Target, interferon-induced 17 kDa protein: MDEPLSILVRNNKGRSSTYEVRLTQTVAHLKQQVSGLEGVQDDLFWLTFEGKPLEDQLPLGEYGLKPLSTVFMNLRLRGGLEHHHHHH

Starting antibody Fv: VH: QVQLVQSGAEVKKPGASVKVSCKASGYTVRYLFIHWVRQAPGQGLEWMGRISLYDGLIKYAPRLQDRVTMTRDTSTSTVYMELSSLRSEDTAVYYCARPRSPNSRSIAYWGQGTTVTVSS VL: DVVMTQSPLSLPVTLGQPASISCKSSQSLLHGGGINELNWFQQRPGQSPRRLIYEATKRDSGVPDRFSGSGSGTDFTLKISRVEAEDVGVYYCMQQVGSPPTFGQGTRLEIK

Predicted starting complex, target first:
Amino acid sequence: MDEPLSILVRNNKGRSSTYEVRLTQTVAHLKQQVSGLEGVQDDLFWLTFEGKPLEDQLPLGEYGLKPLSTVFMNLRLRGGLEHHHHHH
Amino acid sequence: QVQLVQSGAEVKKPGASVKVSCKASGYTVRYLFIHWVRQAPGQGLEWMGRISLYDGLIKYAPRLQDRVTMTRDTSTSTVYMELSSLRSEDTAVYYCARPRSPNSRSIAYWGQGTTVTVSS
Amino acid sequence: DVVMTQSPLSLPVTLGQPASISCKSSQSLLHGGGINELNWFQQRPGQSPRRLIYEATKRDSGVPDRFSGSGSGTDFTLKISRVEAEDVGVYYCMQQVGSPPTFGQGTRLEIK
Repeated sequence: MDEPLSILVRNNKGRSSTYEVRLTQTVAHLKQQVSGLEGVQDDLFWLTFEGKPLEDQLPLGEYGLKPLSTVFMNLRLRGGLEHHHHHH
Repeated sequence: QVQLVQSGAEVKKPGASVKVSCKASGYTVRYLFIHWVRQAPGQGLEWMGRISLYDGLIKYAPRLQDRVTMTRDTSTSTVYMELSSLRSEDTAVYYCARPRSPNSRSIAYWGQGTTVTVSS
Repeated sequence: DVVMTQSPLSLPVTLGQPASISCKSSQSLLHGGGINELNWFQQRPGQSPRRLIYEATKRDSGVPDRFSGSGSGTDFTLKISRVEAEDVGVYYCMQQVGSPPTFGQGTRLEIK
């Protein structure tokens, strides 16, 4: 029931990375994993799947993810400040 | 009606700990983040952290992370906030708060507040 | 931390007159999808905060239409078109875009 699956997350530059997830984890949990790999704080982006925003409070299983589904990473705009994204 | 009901007032000495409970009722509460916010007498609001009722994922305010612990009991839809090593500046009203629905993370509803007084 | 700055901090108002409260954030509050994630709360004396406005401009259920929110990005305003006695209290803006969530200092509204 709570079995891991691999999904892809495509960052803002078009690169995809593989993440091991469980459908019983929250979207917020996946955002922490993406934040760790991408070096971007989890409050600076949101995720979409099939054009729909993923809501932080909801479990991944609400979205119909399958093995190797692609989720997209989208960066927030930062008004009034200069900010440089750091790569890992 | 959606309600957040908190435990009663506490009086503590410096160096002690306090544990405040917040029971959530209403629709779809099991998916919600429950936030804790405090307010010292005559002062503004300070966010302390939040916990997911669903998977228990926690985020703490950096200023408090060494002294605050949040837990949950999913069977009763209750969250707990424990603040250790109390000092007089921890005297405040402690609120739990929640979003309206699982589809919005924006805080909407607040508990009645729990007064914690820390005095010698 | 995103700093939220309110002005004025004290706002004495004559009954029936308009009131306006400013909130400035140190960073843009535009969320994905072009929504400003700015909340306004009212705290009456001795009570818990009550949400008035969400997404900068939307009134919460049960909030009188004399309350309105406006602004975008970093500059936001709460307006009360005709102040009533029950409006006495402290008003807070709040952001949840950056971590940690932060509040303005509060604006205390009093009747002259």

In the starting model, the VH loops covered a patch of the target comprising helix residues Ala28, His29 and Gln32 and loop residues Thr26, Asp42 and Asp56 to Pro59. The VL loops met target Asp43, Arg76 and Arg78. Binder residues are marked VH or VL and numbered sequentially along each chain.

All structures and changes in binding were computed, and none was measured experimentally. Each round was compared with the template, meaning the best design up to that point.

## Round 1: VH Phe33Met

VH Phe33, in CDR-H1, lay against target Ala28, Asp56 and Gln57 and made a backbone hydrogen bond to Gln57. With methionine in its place, the modelled interface deteriorated sharply. The variant could not be placed reliably on the target, which suggested that a flexible chain was a poor substitute for the broad, rigid ring.

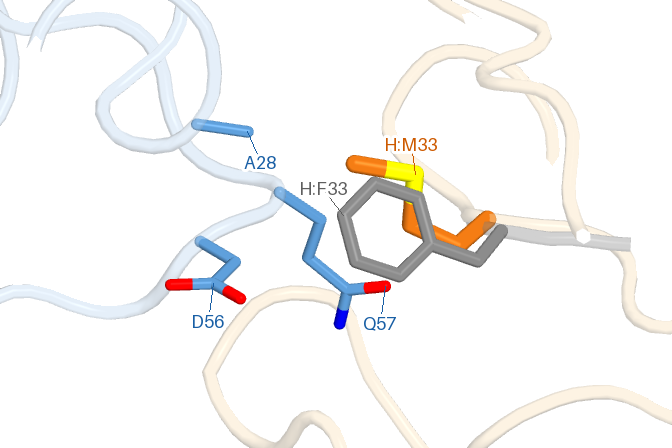
VH Phe33Met is shown with the old side chain in gray, the new one in orange and target Ala28, Asp56 and Gln57 in blue. Only one of the repeated predictions is pictured each time, with dashes for its possible hydrogen bonds; only those that persist from model to model count as bonds in the text.

## Round 2: VH Asp55Asn

In CDR-H2, VH Asp55 touched target Thr26 and hydrogen-bonded to both its backbone and its side chain. The asparagine variant scored far below the template and had no dependable pose. Asparagine is similar in size but trades a charged acceptor oxygen for a donor group, so the bonds to Thr26 may have required the carboxylate.

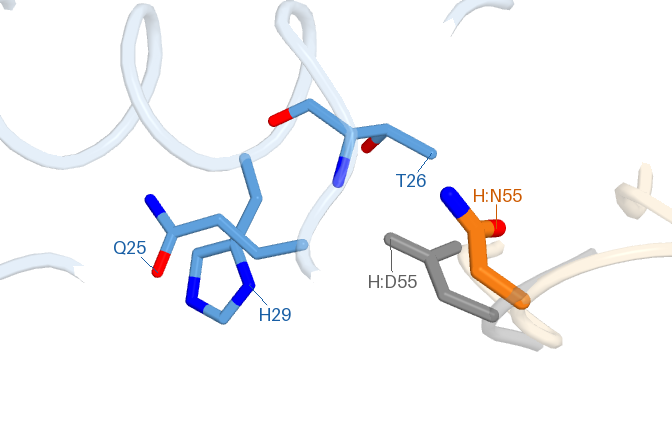
VH Asp55Asn is overlaid on the template's pose beside target Gln25, Thr26 and His29.

## Round 3: VH Arg105Leu

Leucine replaced VH Arg105, a CDR-H3 residue whose positive charge sat near that of target Arg76. Computed binding went down steeply, and the binding geometry became uncertain. Removing a like-charge pairing might have been expected to help, so this contact did not explain the loss.

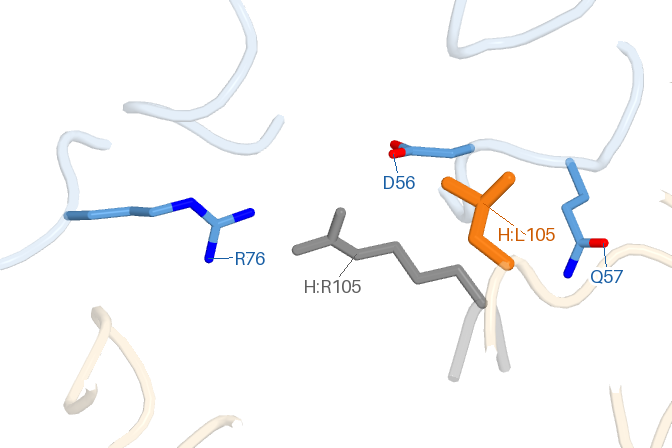
VH Arg105Leu is overlaid on the template's pose with target Asp56, Gln57 and Arg76.

## Round 4: VH Phe33Gln

The VH Phe33 ring, resting on target Ala28, Asp56 and Gln57, was exchanged for a polar amide. The result was a poorer predicted binder, although the drop was smaller than with methionine. No reliable pose emerged, again consistent with a need for the ring's flat packing surface.

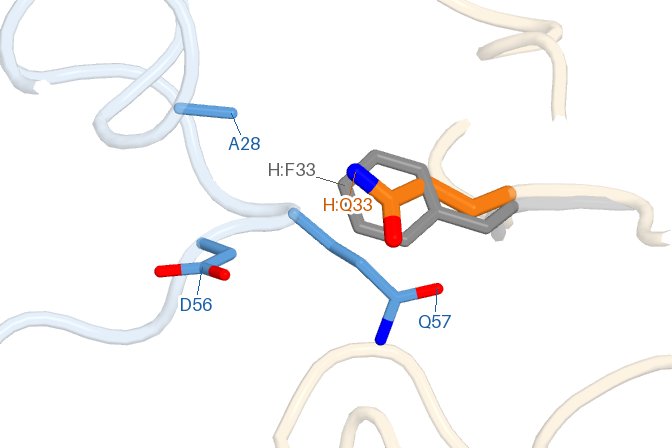
VH Phe33Gln is shown with target Ala28, Asp56 and Gln57.

## Round 5: VH Phe33Ser and VL Gly32Trp

One mutation removed the VH ring from target Ala28, Asp56 and Gln57, while the other enlarged a CDR-L1 glycine that grazed target Trp46 and Arg76. The pair scored far below the template, with no trustworthy placement. Given the earlier rounds, losing VH Phe33 was a plausible cause, but the tryptophan's effect could not be separated.

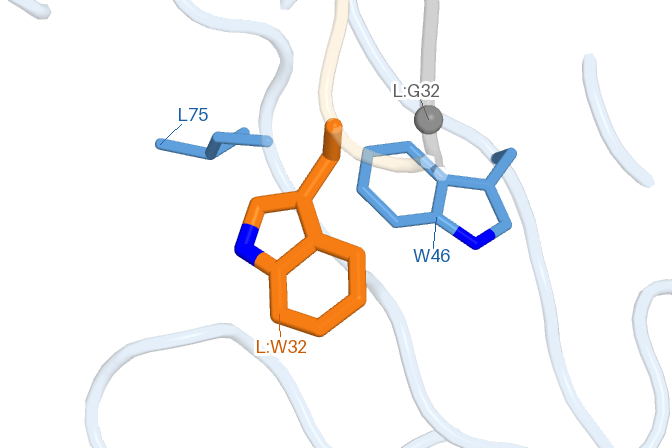
VL Gly32Trp is overlaid on the template's pose near target Trp46 and Leu75.

## Round 6: VH Ser104His

VH Ser104, in CDR-H3, hydrogen-bonded through its backbone to target Gln57. Histidine left computed binding essentially unchanged, and the template was kept. The bond persisted, probably because a main-chain contact depends little on the side chain.

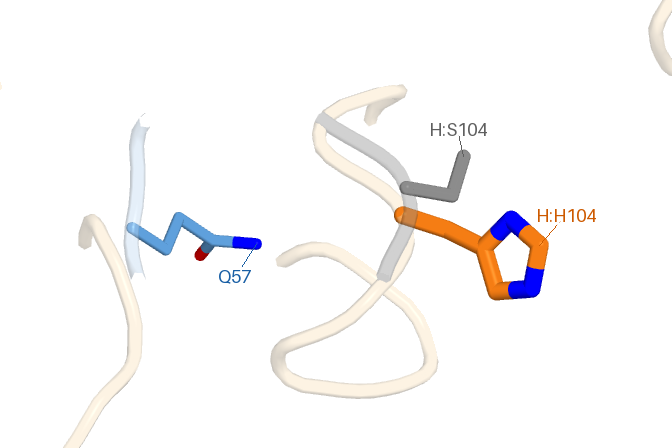
VH Ser104His is shown beside target Gln57.

## Round 7: VH Leu57Asn

VH Leu57, in CDR-H2, leaned on Ala28, His29 and Gln32 of the target helix. With asparagine, the modelled interface improved, and this variant became the template. VH Asn57 stayed against His29 and hydrogen-bonded to Gln32, which also gained a bond from the backbone of VH Ile58. An amide probably suited this largely polar helix face because it could both pack and form hydrogen bonds.

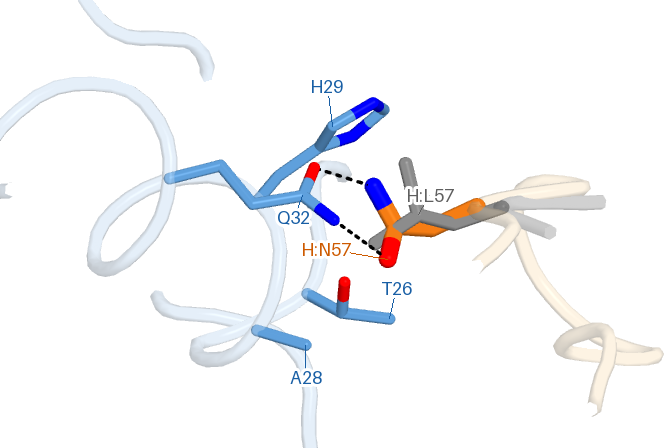
VH Leu57Asn is shown with target Thr26, Ala28, His29 and Gln32.

## Round 8: VH Leu32Arg

Arginine was substituted for VH Leu32, a CDR-H1 residue in marginal contact with target Gln57. The variant was a much poorer predicted binder. Arginine made similarly faint contact, but the overall pose shifted. Local contacts did not explain the loss, though a charged side chain may have disturbed the loop carrying VH Phe33.

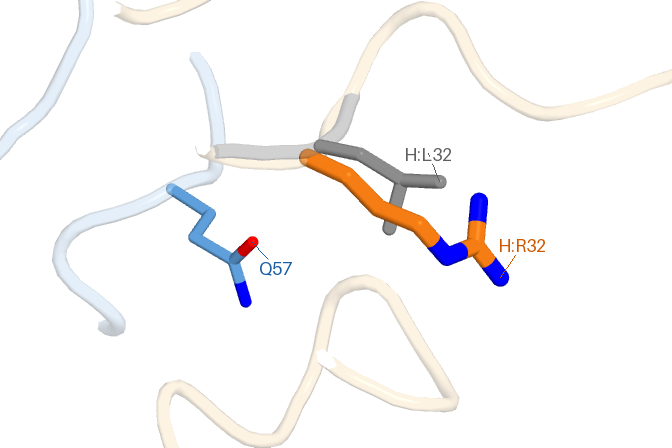
VH Leu32Arg is shown near target Gln57.

## Round 9: VH Asn57Ala

VH Asn57, which touched target His29 and hydrogen-bonded to Gln32, was shortened to alanine. Computed binding went down markedly. Alanine only brushed target Thr26, Ala28 and His29, and VH Tyr54 gained a hydrogen bond to the backbone of target Thr24. A methyl group apparently supplied neither the packing of leucine nor the polar bond of asparagine.

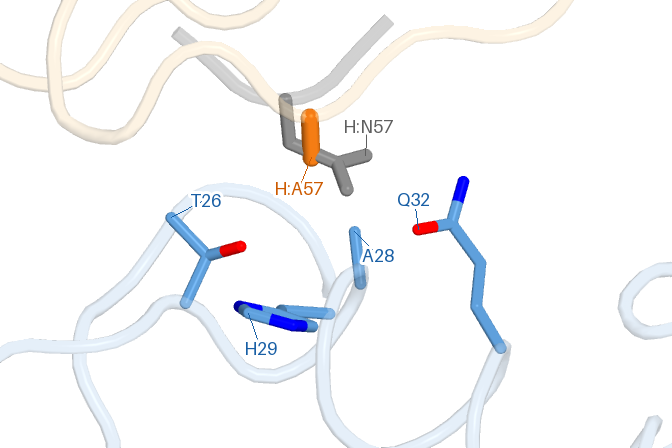
VH Asn57Ala is shown with target Thr26, Ala28, His29 and Gln32.

## Round 10: VH Ile58Thr and VL Ser28Phe

VH Ile58, in CDR-H2, made a backbone hydrogen bond to target Gln32, whereas VL Ser28, in CDR-L1, had no consistent target contact. The double mutant scored above the template and replaced it.

VH Thr58 kept the backbone bond, and VL Phe28 settled against target Gly79 and Gly80, although VL His31 lost its hydrogen bond to target Arg76. Glycines leave the backbone open to a flat ring, which may have helped, but neither mutation was tested alone.

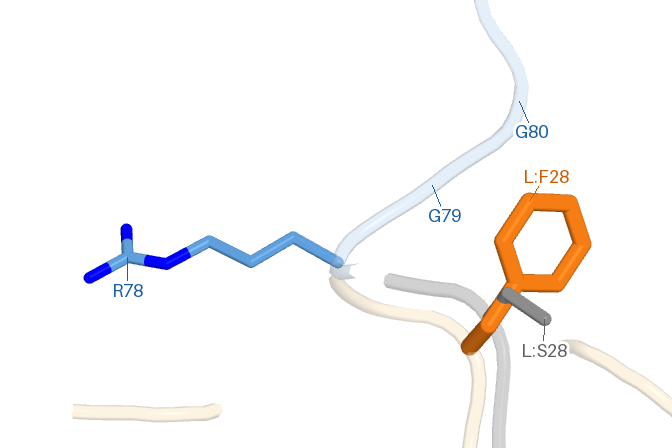
VL Ser28Phe is shown with target Arg78, Gly79 and Gly80.

## Round 11: VH Lys59Thr and VL Phe28Ser

VH Lys59, in CDR-H2, formed a salt bridge with target Asp42, and VL Phe28 covered target Gly79 and Gly80. When both were mutated, the modelled interface deteriorated severely.

VH Thr59 hydrogen-bonded to target Gln32 instead, and VL Ser28 scarcely reached the glycines. VH Tyr31 gained contact with target Leu58. Around target Arg76, VL His31 regained its bond, VL Val97 lost its packing and the like charge of VH Arg105 came close. Losing the salt bridge and the ring could both have contributed, in unknown proportions.

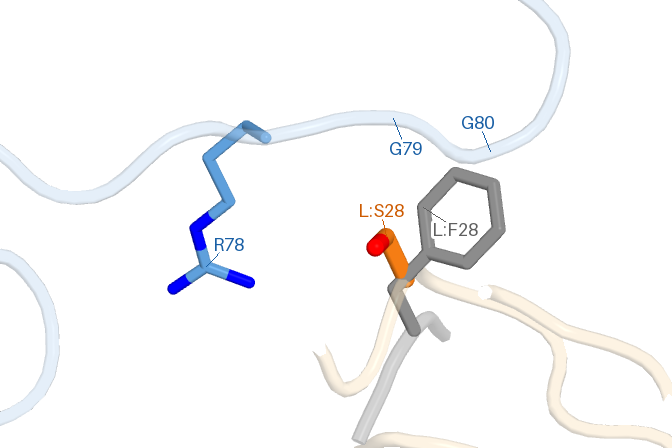
VL Phe28Ser is shown with target Arg78, Gly79 and Gly80.

## Round 12: VH Asp55Tyr

In this template, VH Asp55 lay against target Gln25 and Thr26 and still made both hydrogen bonds to Thr26. Tyrosine gave a far poorer predicted binder, whose pose was unresolved. Together with the asparagine result, this pointed to a preference for a compact, negatively charged acceptor.

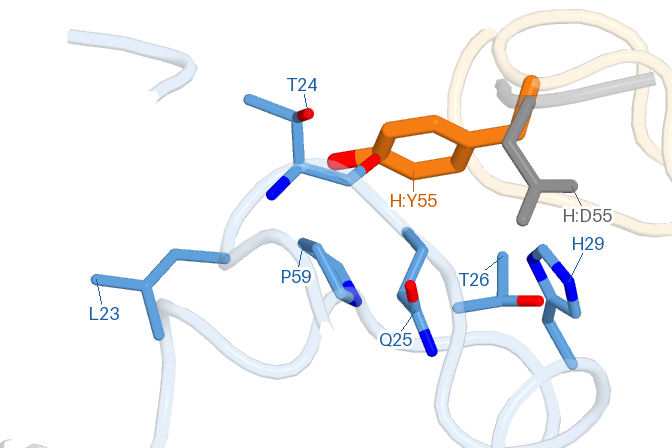
VH Asp55Tyr is overlaid on the template's pose among target residues including Gln25, Thr26 and His29.

## Round 13: VL Gly32Arg

VL Gly32, which only skimmed Trp46 on a target strand, was changed to arginine. Computed binding went up, and the mutation was carried forward. VL Arg32 lay along target Trp46 and Pro53 and formed a salt bridge with Glu55. Its long aliphatic stem and charged tip probably matched this nonpolar patch with an acidic edge.

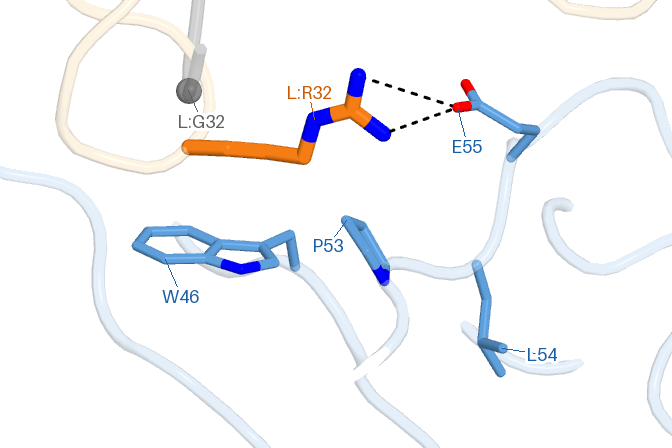
VL Gly32Arg is shown with target Trp46, Pro53, Leu54 and Glu55.

## Round 14: VL Ser99Lys

VL Ser99, in CDR-L3, touched target Asp43 and bonded to it through the backbone. The lysine variant scored far below the template. It nevertheless kept both contacts and added a salt bridge to target Asp42, while VH Tyr31 gained packing against target Leu58. These contacts did not account for the decline.

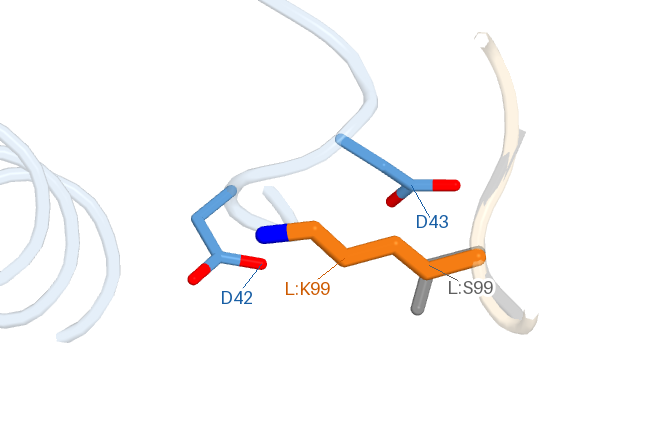
VL Ser99Lys is shown beside target Asp42 and Asp43.

## Round 15: VH Tyr54Leu

VH Tyr54, in CDR-H2, spanned target Thr24, Thr26 and Pro59. The leucine variant scored about level with the template and was not adopted. Leucine lost Thr24 but still met Thr26 and Pro59, suggesting that nonpolar bulk was sufficient here without an aromatic ring.

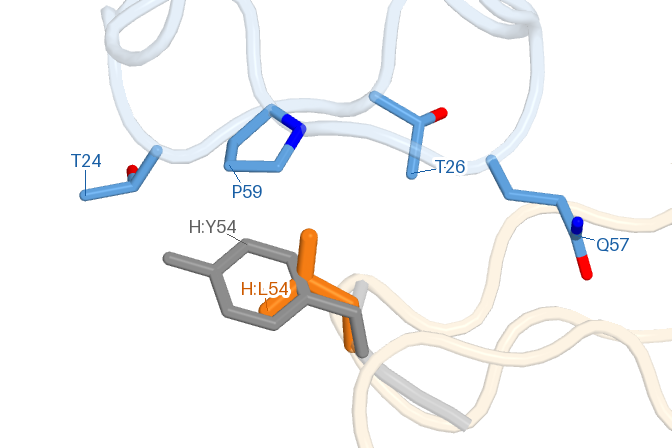
VH Tyr54Leu is shown with target Thr24, Thr26, Gln57 and Pro59.

## Round 16: VH Ser52Gly and VH Ser101Gly

VH Ser52, in CDR-H2, lightly touched target Thr26, and VH Ser101, in CDR-H3, made a backbone hydrogen bond to target Gln57. With glycine at both positions, the modelled interface deteriorated. VH Gly52 had no persistent contact, while VH Gly101 retained the bond. Greater loop flexibility was a possible cause, though it could not be assigned to either mutation.

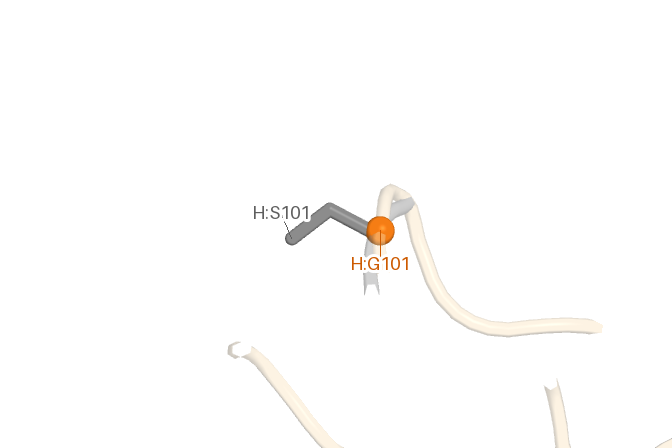
VH Ser101Gly is shown with no target residue close enough to be drawn.

## Round 17: VH Arg50Ser

VH Arg50, in CDR-H2, made only glancing contact with target Ala28 and Gln32. Computed binding went down sharply with serine, and no dependable pose remained. Such slight contacts did not explain the loss, but arginine may have supported neighbouring loops or complemented the site's acidic residues.

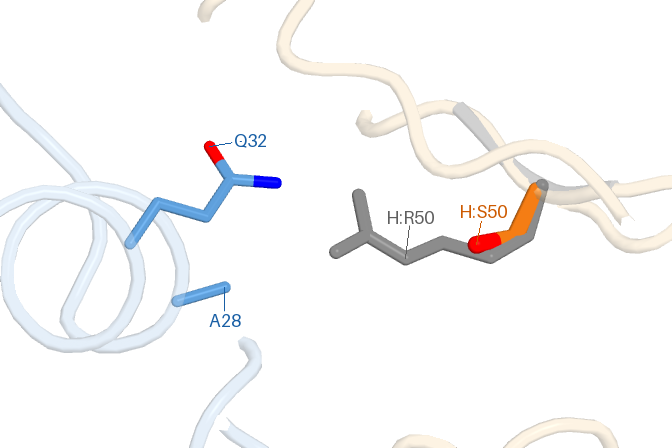
VH Arg50Ser is overlaid on the template's pose near target Ala28 and Gln32.

## Best design and predicted preferences

The best design overall was the round 13 variant: VH: QVQLVQSGAEVKKPGASVKVSCKASGYTVRYLFIHWVRQAPGQGLEWMGRISLYDGNTKYAPRLQDRVTMTRDTSTSTVYMELSSLRSEDTAVYYCARPRSPNSRSIAYWGQGTTVTVSS VL: DVVMTQSPLSLPVTLGQPASISCKSSQFLLHRGGINELNWFQQRPGQSPRRLIYEATKRDSGVPDRFSGSGSGTDFTLKISRVEAEDVGVYYCMQQVGSPPTFGQGTRLEIK

It carried VH Leu57Asn, VH Ile58Thr, VL Ser28Phe and VL Gly32Arg, and was a far better predicted binder than the start. In its confidently modelled interface, VL Phe28 lay along target Leu77 to Gly79, with backbone-to-backbone hydrogen bonds to Arg78 and Gly79. VL Gln27 and Val97 engaged target Arg76, VL Ser26 touched target Glu82, and VH Arg105 formed a salt bridge with target Asp56.

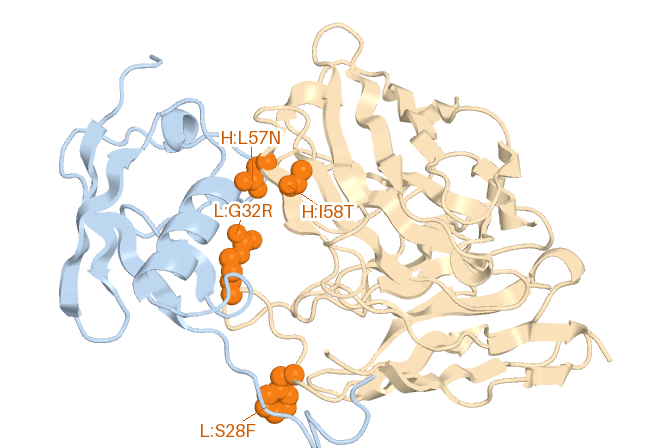
The final complex is shown with the target in pale blue, the binder in pale orange and side chains that differ from the start as orange spheres.

In VH, the predictions favored an aromatic ring at position 33 against target Ala28, Asp56 and Gln57, aspartate at 55 for target Thr26, and asparagine at 57 for target His29 and Gln32. They also favored keeping VH Leu32, Arg50 and Arg105, and possibly VH Lys59 opposite target Asp42. CDR-H3 held target Gln57 through its backbone. VH position 104 tolerated histidine, and VH position 54 accepted either tyrosine or leucine.

In VL, the predictions favored arginine at position 32 for target Trp46, Pro53 and Glu55, and serine over lysine at 99 beside target Asp43. A ring at VL position 28, against the target's glycine-containing tail, was favored in combination with VH Thr58. The predictions argued against replacing VH Phe33 or Asp55, shrinking VH position 57 to alanine, placing glycines at both VH 52 and 101, and assuming that a residue with little target contact was free to change.